# Nanobody mutants against a Roseomonas mucosa protein

The target is an integrase DNA-binding domain-containing protein from Roseomonas mucosa.

Target sequence: MKVRALLAKGEAKRTSDGGNLYLVVTGPETGNWALRYMREGKAREMGLGAAVLDGRGAGLTLAEARDEAARLVRILRDGGDPLAVWIGME

Starting nanobody, numbered sequentially along the chain: QVQLVETGGGLVQAGGSLRLSCATSGFDLNYVFAGWYRQAPGKERELVASIFINGITKYADSVKGRFTISRDNAKNTISLEMNSLKPDDTAVYYCNINDVYDYDISNWGQGTQVTVSS

In silico complex, binder last:
Amino acid sequence: MKVRALLAKGEAKRTSDGGNLYLVVTGPETGNWALRYMREGKAREMGLGAAVLDGRGAGLTLAEARDEAARLVRILRDGGDPLAVWIGME
Amino acid sequence: QVQLVETGGGLVQAGGSLRLSCATSGFDLNYVFAGWYRQAPGKERELVASIFINGITKYADSVKGRFTISRDNAKNTISLEMNSLKPDDTAVYYCNINDVYDYDISNWGQGTQVTVSS
């Protein structure tokens, strides 16, 4: 995934990272990471946080977003609810 | 109908403090992630502070230790406390709020000007 090019283009669209993780561009230099998954027979989506290009920023880099997505997918595989964990209730 | 109104900007001397507020309506702040962006003339918009849905905060290196983002569900506000302000902090500051279920819509206010004089 070429995050810098996608944010610079600023076209409103969703781009898969090849798994459950998506970059959702909302405008020039603005985008959000999202997780898309199946739970209890339903397609579910949840936003994770703002995208940034490097670790000096106030959001999630691609590497950080991948780490969170992997953690949440493991919770899903174990029968848990990724949303409940992400909001800090479990 | 969702609304965002930023307030609290102004002119301050270097080393001074300001508190920005983002009044929100139409959100449950327990299910949002939010951030403060800034844009100086001729520069790209920069995310300087985020608060995640679980309450964790992150800051750009340029403001770390000086800025604090918070949310207050009872008052429906997202705030940015800015201390030890520098001339380089001069910009228009924008609140951005995203619902965890509806994160593909950009919710921006008109912004509030912060000017830091030396």

Every structure and binding outcome here is a computed prediction, and nothing has been measured.

## CDR loops around target Gly47 and Ala58

The first mutant is S50G/V100I. Nanobody Ser50 hydrogen-bonds to the backbone of target Ala58, while Val100 rests on target Met46 and Gly47 and pairs with the Gly47 backbone. The modelled interaction gets weaker. Ile100 keeps the pairing and reaches target Leu83, but Gly50 has no hydroxyl to offer Ala58. Nanobody Phe33 also leaves target Asn32 and Gly47, and Lys58 loses its bond to target Gly59, so the cost may be spread across the interface.

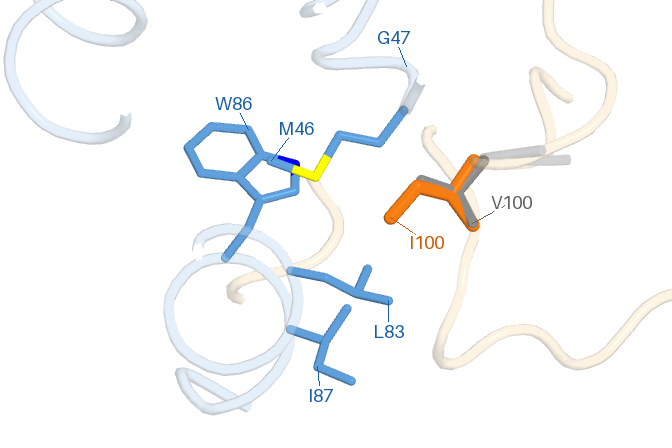
V100I beside target Met46, Gly47 and Leu83, with the old side chain gray, the new one orange and target residues blue. Each close-up shows one of several predicted models, with close polar atoms joined by dashes; the description keeps to bonds found in a majority of the models.

F33V/Y101I replaces two aromatics: Phe33, which covers target Asn32, Gly47, Leu48 and Gly49, and Tyr101, which leans on target Leu83. The calculation strongly disfavors it. No reliable binding position emerges. Glycines leave the target backbone exposed, a surface that a flat ring probably covers better than valine can.

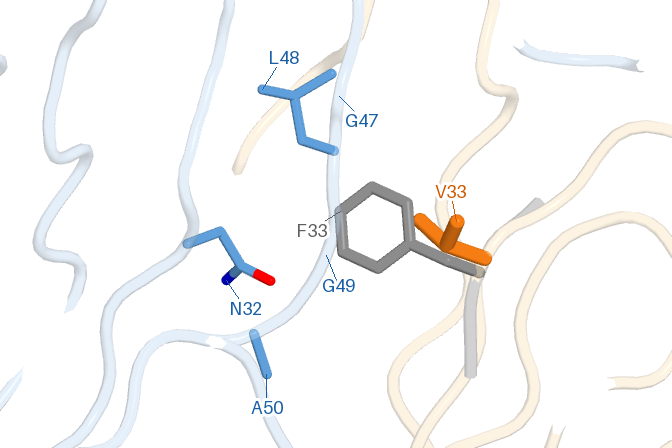
F33V with target Asn32, Gly47, Leu48 and Gly49.

F33V/K58Q pairs the same ring removal with a change at Lys58, which touches target Ala58 and Gly59, hydrogen-bonds to the Gly59 backbone and forms a salt bridge with target Glu64. A large drop in affinity is expected. Again the nanobody cannot be placed with confidence. F33V is the shared suspect, although it is never tested alone.

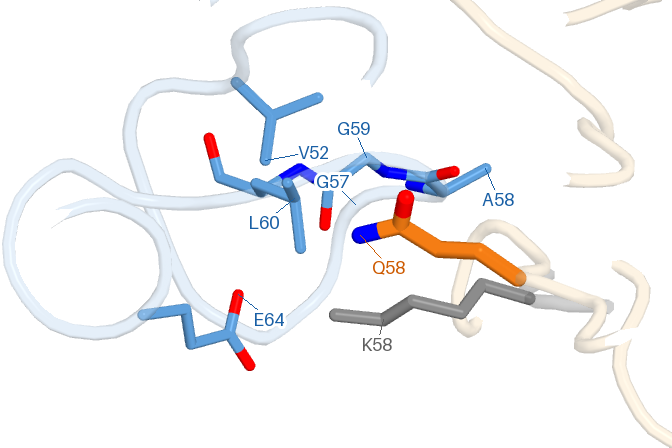
K58Q laid onto the earlier design's pose, near target Ala58, Gly59 and Glu64.

K58H/N98T changes that lysine along with Asn98, which hydrogen-bonds to target Asn32. The modelled interaction weakens. His58 still touches target Ala58 but bonds to neither Gly59 nor Glu64, and Thr98 only grazes Asn32. Polar links disappear at both sites, and either loss could be responsible.

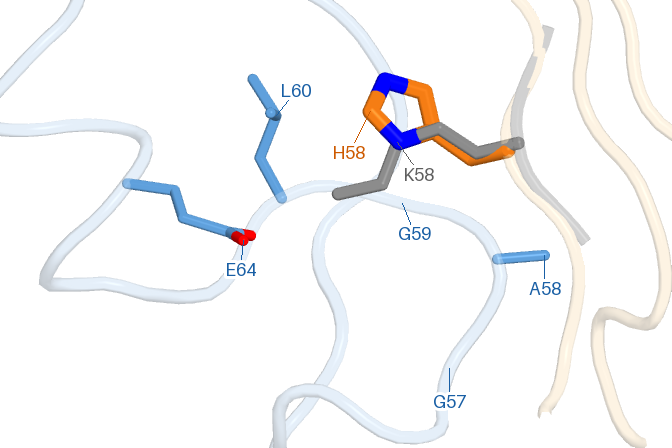
K58H near target Ala58, Gly59 and Glu64.

## Aromatic contacts on the target's strands

In Y101F/Y103D, Tyr101 gives up its hydroxyl beside target Leu83. Tyr103, the other residue replaced, lies across target Arg14, Val24, Ala34 and Glu45 through Gly47, hydrogen-bonding to Arg14, Glu45 and, through backbone, Asn32. This mutant is disfavored by the calculation. Phe101 keeps the Leu83 contact. Asp103 forms a salt bridge with target Arg14, but it abandons most of the ring's footprint and sits near the negative Glu45, which likely outweighs that gain.

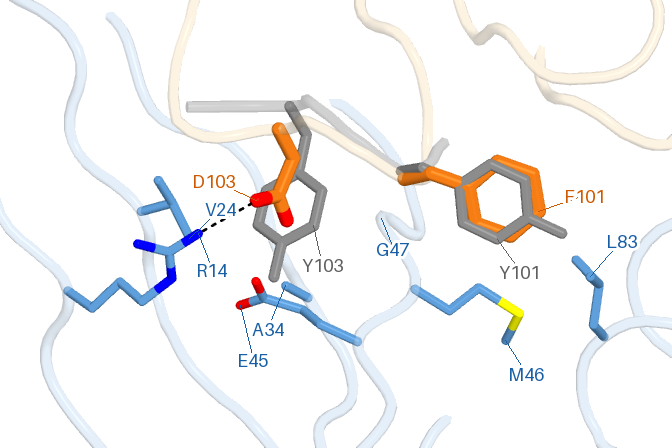
Y103D and Y101F with target Arg14, Val24, Glu45 and Leu83.

F33S/F52L alters Phe33, over the target's Gly47 to Gly49 stretch, and Phe52, which contacts target Leu48, Gly49 and Leu60. It is expected to reduce affinity. Both smaller side chains merely brush the surface, and hydrogen bonds from nanobody Lys58 to target Gly59 and from Tyr103 to target Asn32 vanish. The rings may help seat the neighboring loops.

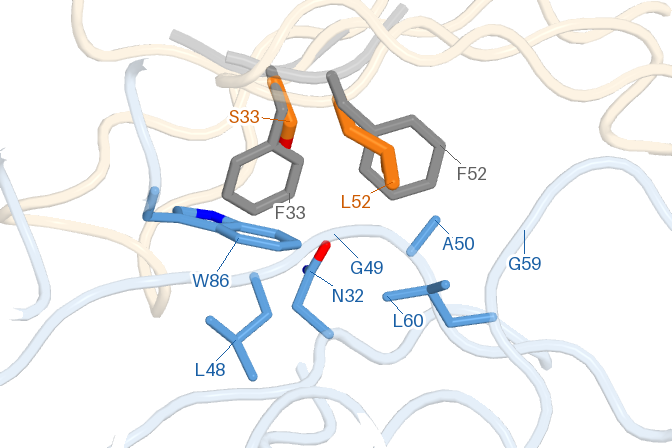
F52L and F33S with target Leu48, Gly49 and Leu60.

## The target's Trp86 helix and Arg14

I53A/D104A trims Ile53, which sits against target Trp86 and Ile87, and Asp104, which has a salt bridge to target Arg14. The modelled interaction gets stronger, making this the best design so far, and both alanines carry forward. Ala53 retains only the Ile87 contact, Ala104 skims target Val24 and Thr26, and nanobody Val100 loses its packing on target Met46 and Gly47. These contacts do not explain the gain, though they suggest the salt bridge is dispensable.

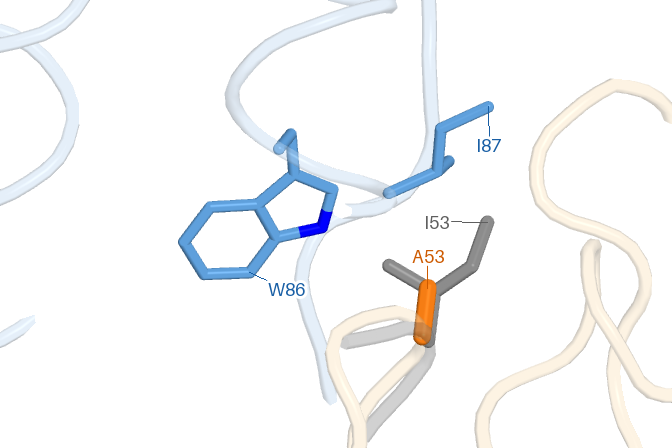
I53A beside target Trp86 and Ile87.

## CDR2 at the Ala58 loop, with CDR3 at Glu45

S50R/Y103I replaces the serine bonded to target Ala58 and the tyrosine spanning target Val24, Ala34 and Glu45 through Gly47. Predicted affinity falls sharply. Arg50 touches Ala58 without a hydrogen bond. Ile103 keeps much of the packing but no longer bonds to target Glu45 or Asn32, and nanobody Asn98 also lets go of Asn32. Hydrophobic bulk alone seems a poor substitute for tyrosine, though Arg50 may share the blame.

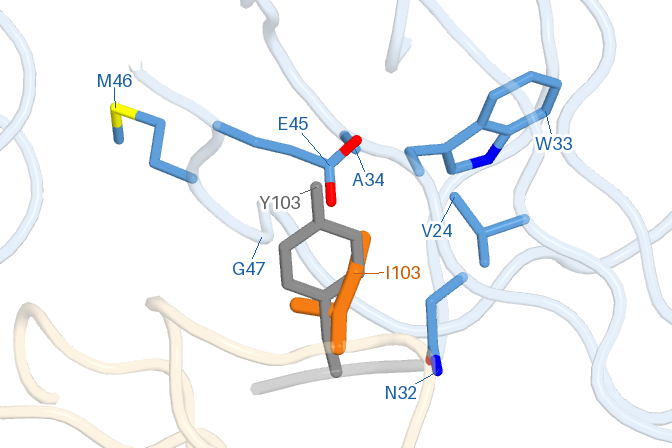
Y103I among target Val24, Asn32, Ala34 and Glu45.

S50M/K58T changes both Ser50, bonded to target Ala58, and Lys58, linked to target Gly59 and Glu64. The modelled interaction is essentially unchanged, and neither mutation is kept. Met50 trades the hydrogen bond for packing on target Gly49 and Ala50, which may compensate. Thr58 loses the salt bridge but, unlike histidine, preserves the Gly59 backbone bond, suggesting that this bond matters more than the charge.

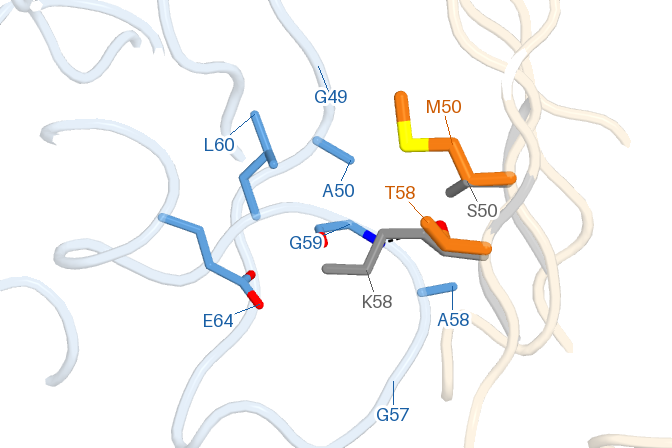
K58T and S50M with target Gly49, Ala50, Gly59 and Glu64.

## Between target Gly47 and Ile87

N54Y/V100I enlarges Asn54, now only loosely touching target Trp86, Ile87 and Gly88, and Val100, paired with the target's Gly47 backbone. The calculation shows no clear preference, so the best design so far stays. Tyr54 rests on Trp86 and Ile87 and makes a backbone hydrogen bond with Trp86, while Ile100 maintains the pairing. Extra contact at this helix brings no evident benefit.

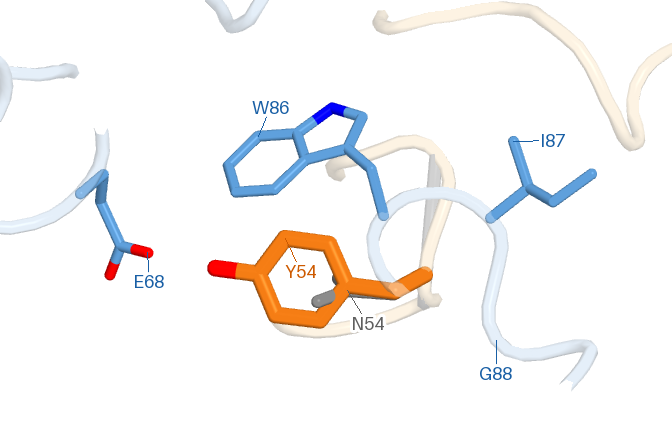
N54Y near target Trp86, Ile87 and Gly88.

A53I/N98I restores isoleucine where Ala53 meets target Ile87 and replaces the asparagine bonded to target Asn32. The modelled interaction becomes much weaker. Ile53 touches only Ile87, and Ile98 contacts Asn32 with no polar group to match its amide. Nanobody Phe33 slides off target Asn32, Gly47 and Leu48 toward Ala50, so the pair probably disturbs the central packing.

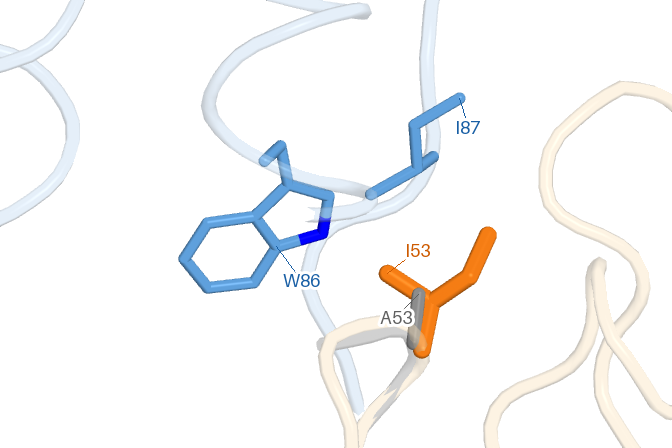
A53I beside target Trp86 and Ile87.

A53I/V100F adds bulk both at Ala53, against target Ile87, and at Val100, along the target's Gly47 backbone. It is expected to reduce affinity greatly. Yet Ile53 regains target Trp86, and Phe100 keeps the pairing while reaching target Met46, Gly47, Leu83 and Trp86. With both side chains pressing on Trp86 and nanobody Phe33 losing target Leu48, crowding is a plausible cause.

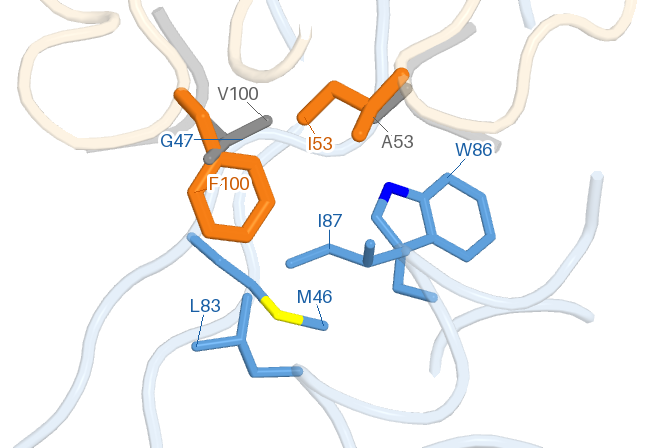
V100F and A53I with target Met46, Leu83, Trp86 and Ile87.

A53Y/V100L puts other side chains at the same contacts with target Ile87 and Gly47. The calculation disfavors it by a wide margin. Tyr53 leaves Ile87 for target Met46 and Leu48, while Leu100 holds the backbone pairing and touches target Leu83. Every enlargement of Ala53 has fared badly, which suggests limited room, although each came with a second mutation.

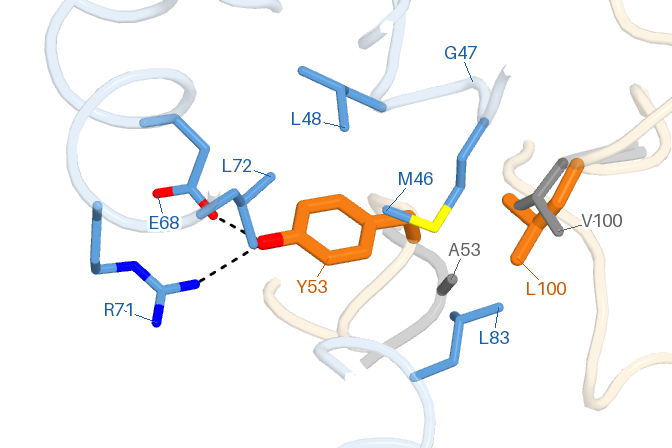
A53Y and V100L with target Met46, Gly47, Leu48 and Leu83.

V100I/Y101F adds a carbon to Val100, paired with target Gly47, and removes the hydroxyl from Tyr101, on target Leu83. The pair is expected to enhance affinity, and both mutations join the best design so far. Ile100 now packs against Gly47 as well as bonding to it, and Phe101 stays on Leu83. Nanobody Ser106 reaches target Thr26, and Glu44 no longer sits near the like-charged target Glu29. A snugger nonpolar fit may help, but both mutations also appeared in mutants that did not improve, so neither earns sole credit.

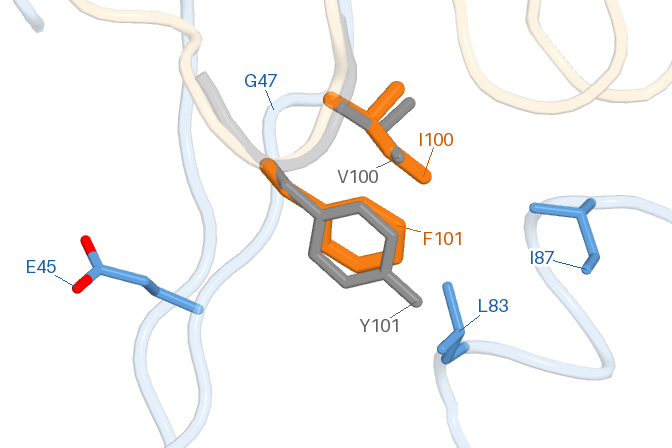
V100I and Y101F with target Gly47 and Leu83.

## The rim of the interface

N30R/Y59F changes two outlying residues: Asn30 just reaches target Ile87, and Tyr59 skirts target Gly57 and Ala58. Predicted affinity holds about steady, and the pair is not carried forward. Arg30 and Phe59 remain just as marginal, probably too far out for their chemistry to matter.

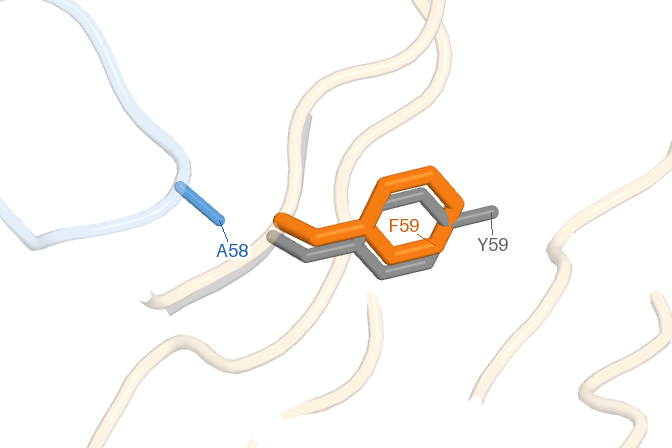
Y59F beside target Ala58.

## Backbone bonds at target Ala58 and Gly47

S50G/I100S shrinks Ser50, bonded to target Ala58, and Ile100, which covers target Gly47 and pairs with its backbone. The modelled interaction gets far weaker. The nanobody shifts position: Gly50 hardly reaches Ala58, Ser100 bonds to Gly47 without the former backbone pairing, and Phe33 loses target Asn32, Gly47 and Leu48. A new salt bridge from nanobody Asp61 to target Arg56 does not make up for this. Loosening both anchors probably lets the center slip.

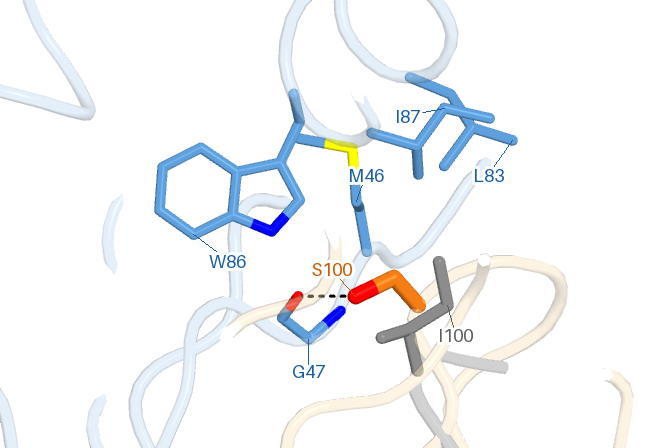
I100S near target Met46, Gly47 and Leu83.

## What the target wants from a binder

The best design overall is I53A/D104A/V100I/Y101F. The calculation favors it greatly over the starting nanobody and predicts its interface with confidence.

Final sequence: QVQLVETGGGLVQAGGSLRLSCATSGFDLNYVFAGWYRQAPGKERELVASIFANGITKYADSVKGRFTISRDNAKNTISLEMNSLKPDDTAVYYCNINDIFDYAISNWGQGTQVTVSS

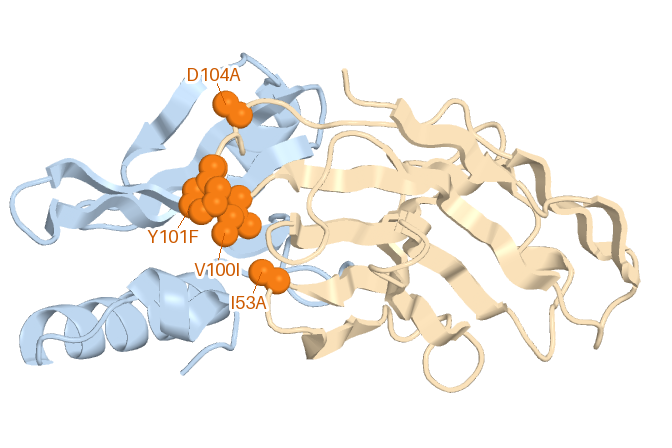
The final complex, with the target pale blue, the nanobody pale orange and the side chains changed from the start as orange spheres.

Because mutations came in pairs, the preferences at single positions are inferences. The predictions favor an aromatic core: nanobody Phe33 over target Gly47 to Gly49, Phe52 against target Gly49 and Leu60, and Tyr103 across target Val24 and Ala34 with its hydrogen bond to Glu45. Beside this core, they favor a branched, medium-sized Ile100 paired with the target's Gly47 backbone, and a nonpolar ring at 101 on target Leu83.

Hydrogen bonds appear to hold the core in place. Nanobody Asn98 suits target Asn32, and position 58 needs a donor that reaches the target's Gly59 backbone, whether lysine or threonine. Ser50 suits the target's Ala58 backbone, with methionine tolerated alongside Thr58. Alanine is favored at 53 and 104, while the substitutions tried at 30, 54 and 59 make little predicted difference.

The predictions argue against stripping the core rings, putting glycine at 50, placing an acid at 103 near target Glu45, or adding bulk at 53 and 100 together. The salt bridges to target Arg14 and Glu64 appear optional, and added contacts are no guarantee of stronger modelled binding.